The target is a polymerase nucleotidyl transferase domain-containing protein from Actinomycetes.

Target sequence: MIDAATPILKALAAERGFTDLALFGSVARGQSRMDSDVDLLVRPPQGATISDLVDLRELFERVLDRPVDLVTYGGLKAGIDDVIFRDSVAL

Starting nanobody, numbered sequentially along the chain: QVQLQESGGGLVQAGGSLRLSCAASGTISSSDPMGWYRQAPGKEREFVATILGGGFTLYADSVKGRFTISRDNAKNTVYLQMNSLKPEDTAVYYCAVFVLRRRVQVYWGQGTQVTVSS

Predicted complex (target, then binder):
């Protein structure tokens, strides 16, 4: 499911100006349960709003049929979020 | 509920061209993403190209510049124009549609063989 859906997620993000989609967290480590959140990193375009991120997350949730935690690169803090950077898998 | 039928495959010399078609029947929307995947013998299925309802396209790096995906929403048909074919393009090509309703349902065609000889 995720493998076949990945290009669709990338296309949906790119259509909206988002780039650098990456997977992180338990799914990226191969340790997820069936109902685990899918943790995704994304780079928003200039001028993107909170509403744009929420809309994208909801669309990803519909494609994946699972909860999605959508995090932006600008929202990460060095030293606190180093695990996210270390474990992320570019999509 | 949704059935996909690929056509247009065959044997072609390297450097040649083929055009694949995939007609969808059943309940789909013009906004449902459609795409092409392929599977070579002994390999996992890999992504080739997708087209979104608004016309946005995305291609695998291995086919960029050589393949073009398009769709005819009136006919619920997606096409893959394959130019400058290489032996490594040899595979069974599958059409897919991602029906985006409350939950995604993915439908696959039966596949059409493309064989590129050197």
């Amino acid at each position: 499911m995720i493998d076949a859906a990945t290009p669709i997620l990338k296309a949906l993000a790119a259509e909206r100006g988002f780039t650098d989609l990456a997977l992180f967290g338990s799914v990226a480590r191969g340790q997820s349960r069936m109902d685990s959140d899918v943790d995704l990193l994304v780079r928003p375009p200039q001028g993107a709003t909170i509403s744009d991120l929420v809309d994208l997350r909801e669309l990803f949730e519909r494609v994946l049929d699972r909860p999605v935690d959508l995090v932006t690169y600008g929202g990460l803090k060095a030293g606190i979020d180093d695990v996210i950077f270390r474990d992320s898998v570019a999509l | 509920q949704v059935q996909l039928q690929e056509s247009g495959g065959g044997l072609v010399q390297a450097g040649g061209s083929l055009r694949l078609s995939c007609a969808a029947s059943g309940t789909i929307s013009s906004s449902d993403p459609m795409g092409w995947y392929r599977q070579a013998p002994g390999k996992e299925r890999e992504f080739v190209a997708t087209i979104l309802g608004g016309g946005f396209t995305l291609y695998a790096d291995s086919v960029k510049g050589r393949f073009t995906i398009s769709r005819d929403n009136a006919k619920n048909t997606v096409y893959l124009q394959m130019n400058s074919l290489k032996p490594e393009d040899t595979a069974v090509y599958y059409c897919a549609v991602f029906v985006l309703r409350r939950r995604v349902q993915v439908y696959w065609g039966q596949g059409t063989q493309v064989t590129v000889s050197s």

All structures and outcomes described here are computational predictions, and none has been checked by experiment.

The first variant is P33M+L52G+V104I. In the starting nanobody, which serves as the initial baseline, Pro33 of CDR1 rests on target Ile8, Leu52 of CDR2 covers target Ala11, Leu12 and Glu15, and Val104 of CDR3 contacts target Arg62 and Val63, sharing a backbone hydrogen bond with the former. The variant is predicted to bind far more weakly. No reliable binding mode emerges; removing the leucine side chain is a plausible cause, but the changes cannot be separated.

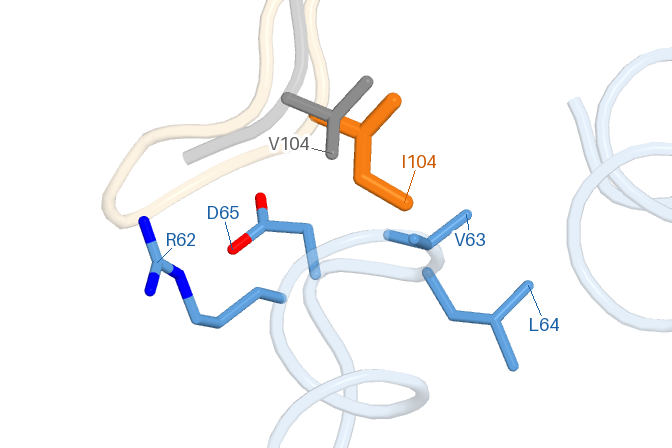
V104I overlaid on the baseline pose near target Arg62 and Val63, with the old side chain gray, the new one orange and target residues blue. Only one of the repeated predictions is pictured each time, with dashes for its possible hydrogen bonds; some don't hold up in repeat predictions, and the text doesn't count them.

In S31D+G54R+L100M, Ser31 of CDR1 has no stable partner, Gly54 of CDR2 grazes target Glu15, and the backbone of CDR3 Leu100 hydrogen-bonds to target Arg62. This variant comes out ahead in the prediction and becomes the baseline. Met100 keeps the bond and adds packing against target Arg62 and Val63, while Asp31 stays unengaged and Arg54 approaches the similarly charged target Arg16. The added packing may explain the gain, although it is not tested alone.

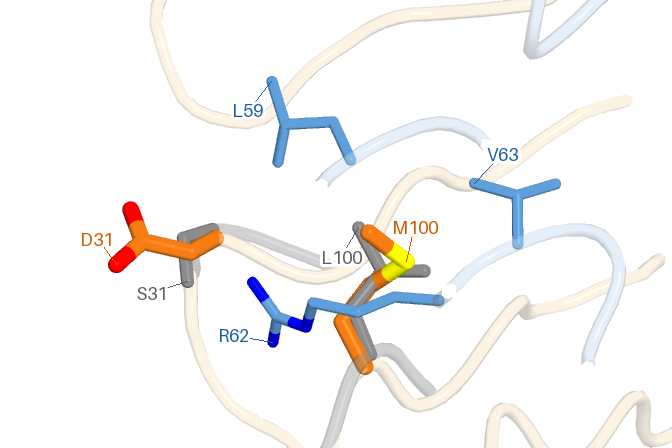
L100M and S31D, with target Leu59, Arg62 and Val63.

L58Y replaces a CDR2 leucine lying across target Pro7, Lys10 and Ala11. Predicted binding is essentially unchanged, and the baseline keeps leucine. The tyrosine retains target Lys10 and Ala11 but trades Pro7 for Ala14, apparently an even exchange along the same helix.

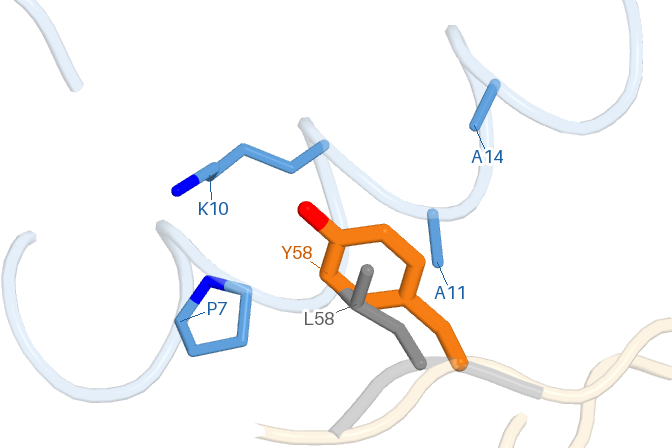
L58Y beside target Pro7, Lys10, Ala11 and Ala14.

P33F+T50S+F98L+R103K involves all three loops. Binder Pro33 and Thr50 touch target Ile8, binder Phe98 lies against target Ala4, Ala5 and Ile8, and binder Arg103 forms a salt bridge with target Asp65. The combination is predicted to bind far worse and cannot be placed on the target with confidence. Reshaping three neighbours of target Ile8 at once may spoil the fit around it.

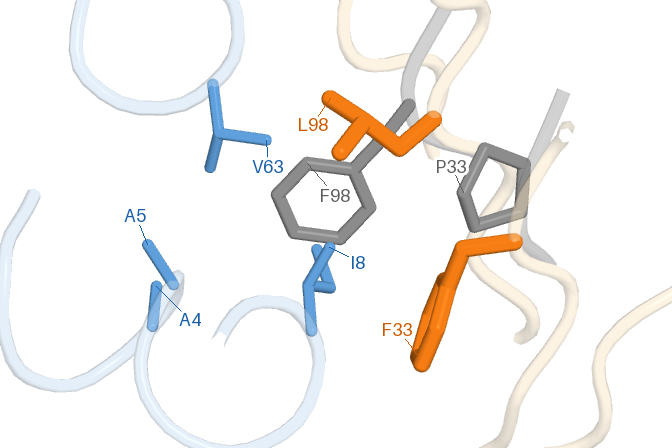
F98L and P33F, with target Ala4, Ala5, Ile8 and Val63.

F98Y adds only a hydroxyl to the CDR3 ring that meets target Ala4, Ala5 and Ile8. It comes out far behind in the prediction. Tyr98 hydrogen-bonds to the backbone of target Ala4 but packs only against Ile8, and binder Met100 and Val106 lose target Val63 and Met1, respectively. In this setting, the new bond seems not to repay the lost packing.

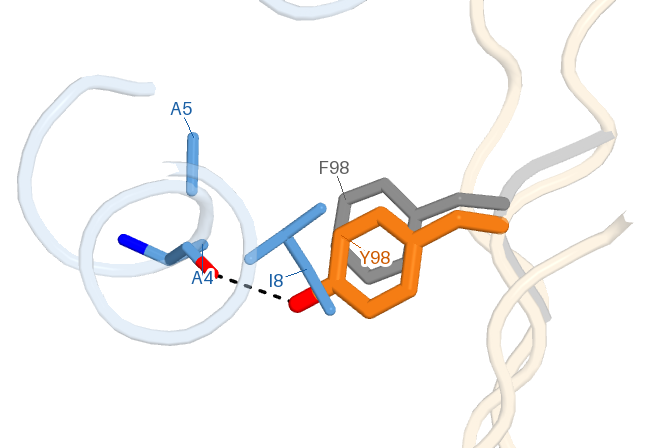
F98Y next to target Ala4, Ala5 and Ile8.

P33I puts a branched hydrocarbon side chain where the CDR1 proline touches target Ile8. The variant is predicted to bind more tightly and is carried forward. Ile33 reaches target Leu12 as well as Ile8, and binder Val104 regains its backbone bond with target Arg62. Fuller coverage of the hydrophobic helix face probably outweighs some packing lost elsewhere and the approach of binder Glu44 to the likewise negative target Asp3.

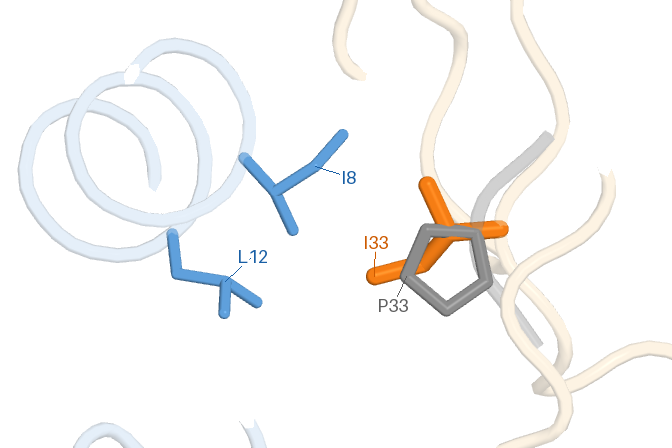
P33I with target Ile8 and Leu12.

Q105P alters a CDR3 glutamine with no lasting target contact. It comes out level with the baseline in the prediction and is not retained. Pro105 only brushes target Asp65. Binder Phe98 and Met100 gain contact with target Val63, but losses such as the backbone bond from binder Arg101 to target Arg62 may offset this.

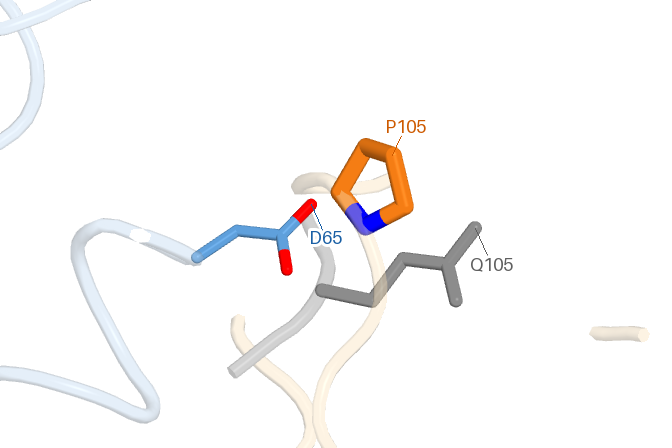
Q105P near target Asp65, with the old binder overlaid on the new pose.

L52A shortens the CDR2 leucine that spans target Ala11, Leu12 and Glu15. This single change is predicted to bind far more weakly, and it leaves no dependable pose. A methyl group presumably cannot fill the space that leucine occupies against the helix, which also fits the earlier variant with glycine here.

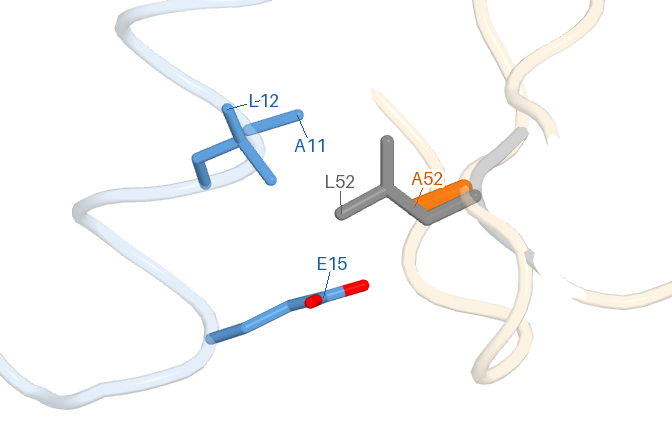
L52A with target Ala11, Leu12 and Glu15.

F56G removes the CDR2 ring that lies over target Ala11, Ala14 and Glu15. The variant falls far behind in the prediction, with no well-defined complex. This baseline appears to depend on the ring's packing, or to tolerate poorly the flexibility that glycine brings.

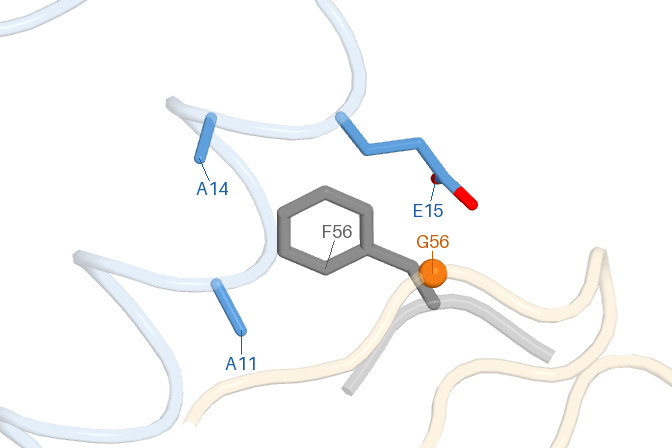
F56G with target Ala11, Ala14 and Glu15.

V104I enlarges the CDR3 valine that contacts target Arg62 and Val63 and pairs with the Arg62 backbone. It is predicted to bind worse, so valine stays. Ile104 keeps only target Val63, and framework Tyr37 of the binder stops packing against target Ala4. The extra bulk may push the loop out of hydrogen-bonding position.

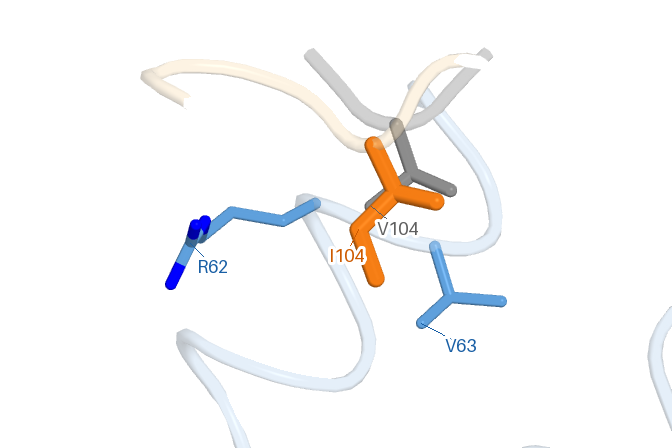
V104I beside target Arg62 and Val63.

I33F+F56L+V104A changes the binder isoleucine on target Ile8 and Leu12, the phenylalanine on target Ala11, Ala14 and Glu15, and the valine on target Arg62 and Val63. The result is predicted to bind far worse. Phe33 adds target Ala11, whereas Leu56 and Ala104 each cover less, and binder Leu52 loses all its packing. The larger ring may displace that leucine, a loss that a new salt bridge from binder Arg54 to target Glu15 does not appear to repay.

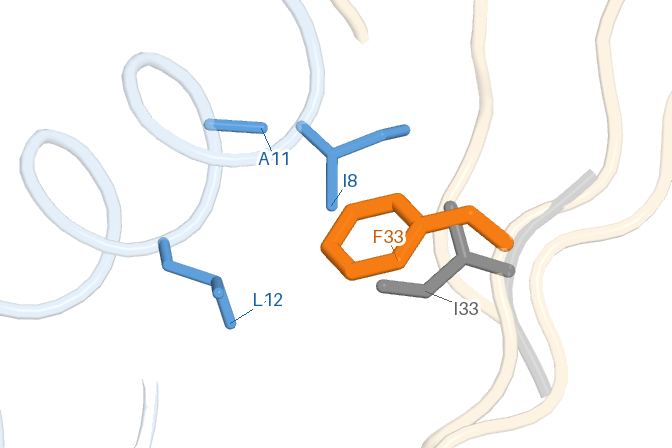
I33F among target Ile8, Ala11 and Leu12.

F56G+L58Y+F98Y+Q105P unites four changes already tried singly. In the baseline, binder Phe56 and Leu58 line the target helix from Pro7 to Glu15, Phe98 touches target Ile8, and Gln105 has no steady partner. Together they come out ahead in the prediction, and all four enter the baseline, although two were strongly unfavorable alone and two were neutral.

Gly56 and Pro105 scarcely reach the target, Tyr58 rests on target Ala11, and Tyr98 bridges target Ile8 and Val63. Binder Arg54 now lies against target Glu15 and Met100 reaches target Leu59, while Val104 releases target Arg62 and Val63. Arginine may partly replace the missing ring as CDR3 settles differently. Ile33, absent when F98Y was first tried, could also matter.

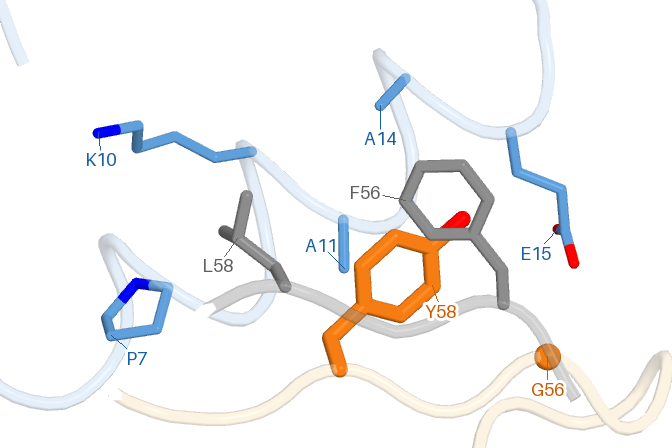
L58Y and F56G, with target Pro7, Lys10, Ala11, Ala14 and Glu15.

R54L replaces the CDR2 arginine that lies against target Glu15 and near the positive target Arg16. The variant is predicted to bind far more weakly. Leu54 hardly reaches the glutamate, and binder Arg103 loses its salt bridge to target Asp65. With binder Phe56 gone, a long, positive side chain beside target Glu15 seems worth more than relief from the neighbouring repulsion.

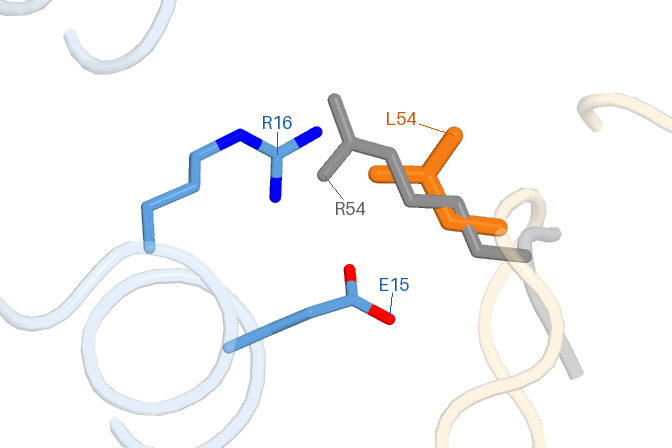
R54L near target Glu15 and Arg16.

Y98W+V99G+R101Y+P105V is confined to CDR3. Binder Tyr98 touches target Ile8 and Val63, the Arg101 backbone bonds to target Arg62, and Val99 and Pro105 skim target Arg62 and Asp65, respectively. The prediction puts this variant far behind. Trp98 adds target Ala4 and Ala5 and Val105 packs against target Asp65, but Gly99 is unengaged, Tyr101 lacks the bond, and binder Arg103 loses packing. A disturbed loop shape may outweigh the larger ring's contacts.

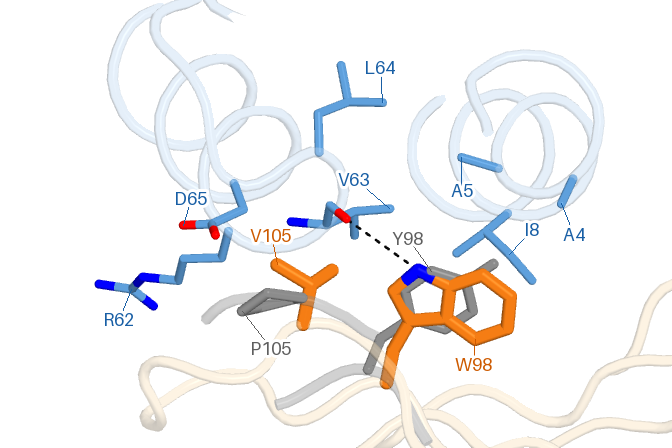
Y98W and P105V, with target Ala4, Ala5, Ile8, Val63 and Asp65.

T50V+L52R+Y58A acts on CDR2, where Thr50 meets target Ile8, Leu52 meets target Ala11, Leu12 and Glu15, and Tyr58 meets target Ala11. It is predicted to bind far worse, and its placement is uncertain. A charge in the leucine's largely nonpolar site is a likely liability, though the other changes may contribute.

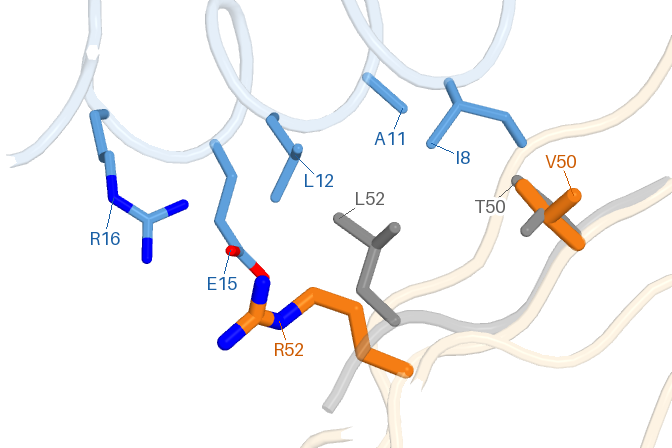
L52R and T50V overlaid on the baseline pose, with target Ile8, Ala11, Leu12 and Glu15.

S29F+M34F+V99F introduces phenylalanine at two CDR1 positions without stable target contacts and at a CDR3 valine that grazes target Arg62. The variant is predicted to bind better and becomes the baseline. None of the new rings makes a substantial target contact. Binder Tyr98, however, gains packing with target Ala5 and a hydrogen bond to the Ala4 backbone, while binder Arg103 leaves target Asp65 and sits near Arg62. An indirect effect on loop shape is possible, but the contacts do not clearly explain the gain.

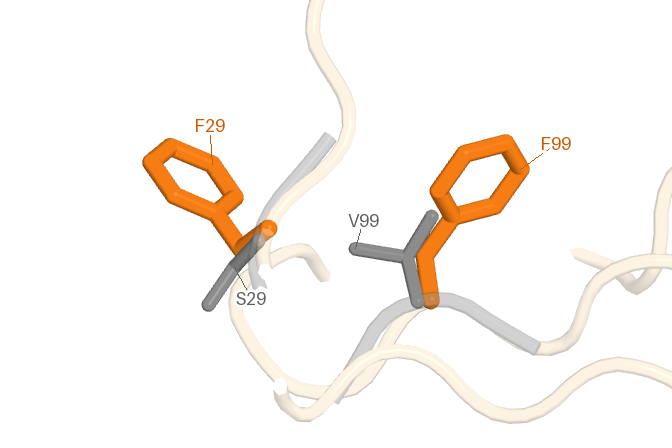
V99F and S29F, with no target residue close enough to be drawn.

Y98L+F99Q+V104I+P105Q replaces the binder tyrosine engaging target Ala4, Ala5, Ile8 and Val63, the valine whose backbone now bonds to target Asp65, and two CDR3 residues at the margin of the interface. The variant comes out far behind in the prediction and yields no trustworthy pose. As in the earlier combination containing Leu98, loss of the aromatic ring is a reasonable but unproven explanation.

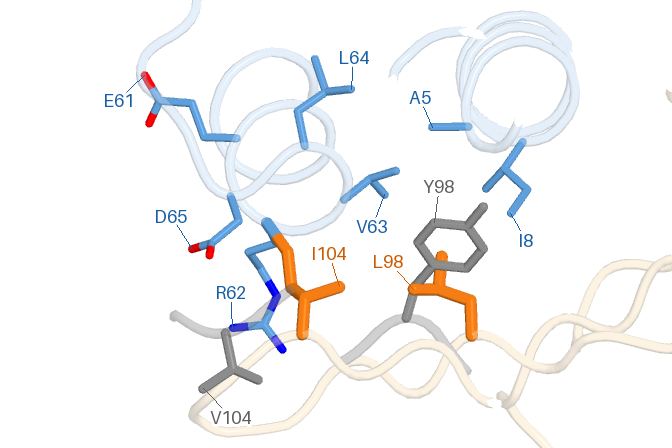
Y98L and V104I, with target Ala5, Ile8, Arg62, Val63 and Asp65.

I33V+L52S+R54K+Y98R alters binder Ile33 on target Ile8 and Leu12, Leu52 on target Ala11, Leu12 and Glu15, Arg54 on target Glu15, and Tyr98 between the two helices. It is predicted to bind far more weakly, with no convincing arrangement on the target. Serine and arginine probably suit the nonpolar sites of binder positions 52 and 98 poorly.

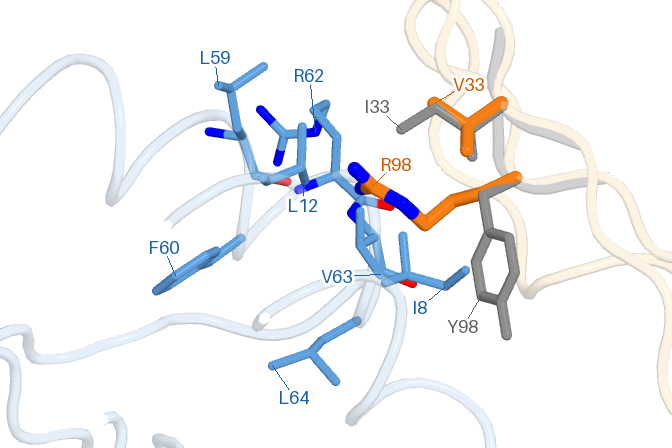
Y98R and I33V overlaid on the baseline pose, with target Ile8, Leu12, Leu59 and Val63.

In I33R+L52I+R103Y, binder Ile33 and Leu52 initially share target Leu12 and its helix neighbours, and binder Arg103 lies against target Arg62. This variant is predicted to bind far worse, leaving the baseline unchanged. Its contacts cannot be assigned reliably, but burying arginine beside target Ile8 and Leu12 would be expected to carry a cost.

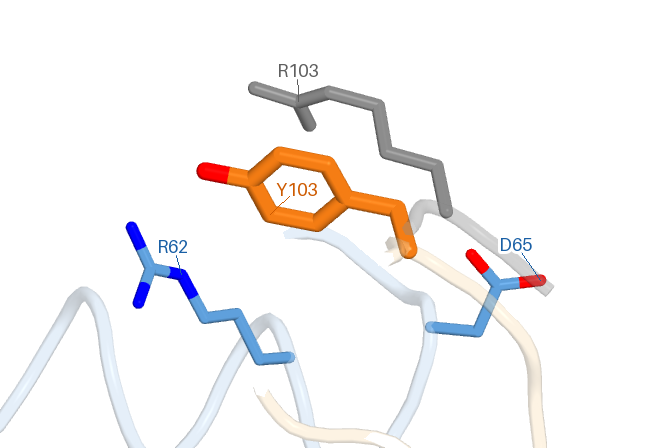
R103Y near target Arg62 and Asp65.

The best design overall therefore carries S29F+S31D+P33I+M34F+G54R+F56G+L58Y+F98Y+V99F+L100M+Q105P. It is predicted to bind far better than the starting nanobody, and its interface is modelled with confidence.

Final sequence: QVQLQESGGGLVQAGGSLRLSCAASGTIFSDDIFGWYRQAPGKEREFVATILGRGGTYYADSVKGRFTISRDNAKNTVYLQMNSLKPEDTAVYYCAVYFMRRRVPVYWGQGTQVTVSS

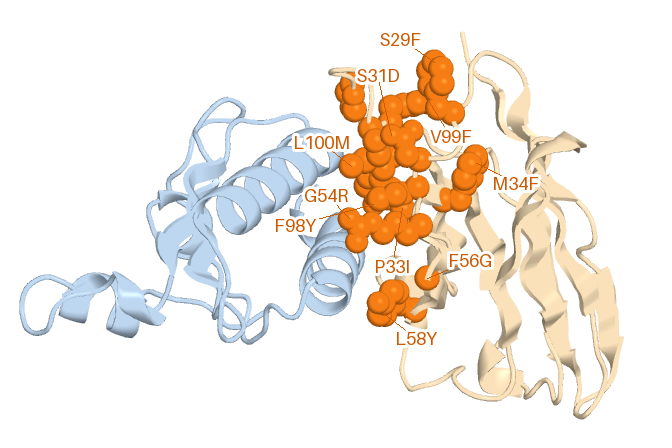
The final complex, with the target pale blue, the binder pale orange and side chains that differ from the start as orange spheres.

The predictions favor a binder that covers the largely hydrophobic helix face from target Ala4 to Glu15 and reaches across to target Leu59, Arg62 and Val63. At the centre, they prefer isoleucine at binder position 33, against target Ile8 and Leu12, and leucine at position 52. An aromatic ring at position 98 links the helices, with the choice of phenylalanine or tyrosine depending on its surroundings, and the flexible, nonpolar Met100 covers the second helix. Arginine is favored over leucine at binder position 54, beside target Glu15, at least once Phe56 is absent. Binder Thr50 and Tyr58 complete the patch, together with framework Tyr37, Phe47 and Trp108, which are never varied.

The predictions disfavor shortening binder Leu52 and, where tested alone, enlarging Val104. Combinations that place a charge at binder position 33, 52 or 98, or phenylalanine at 33, also fare badly, although none isolates the cause. Neither an added hydrogen bond nor the removal of a nearby like charge guarantees better predicted binding, and a change that is unfavorable alone can still belong to a favorable combination.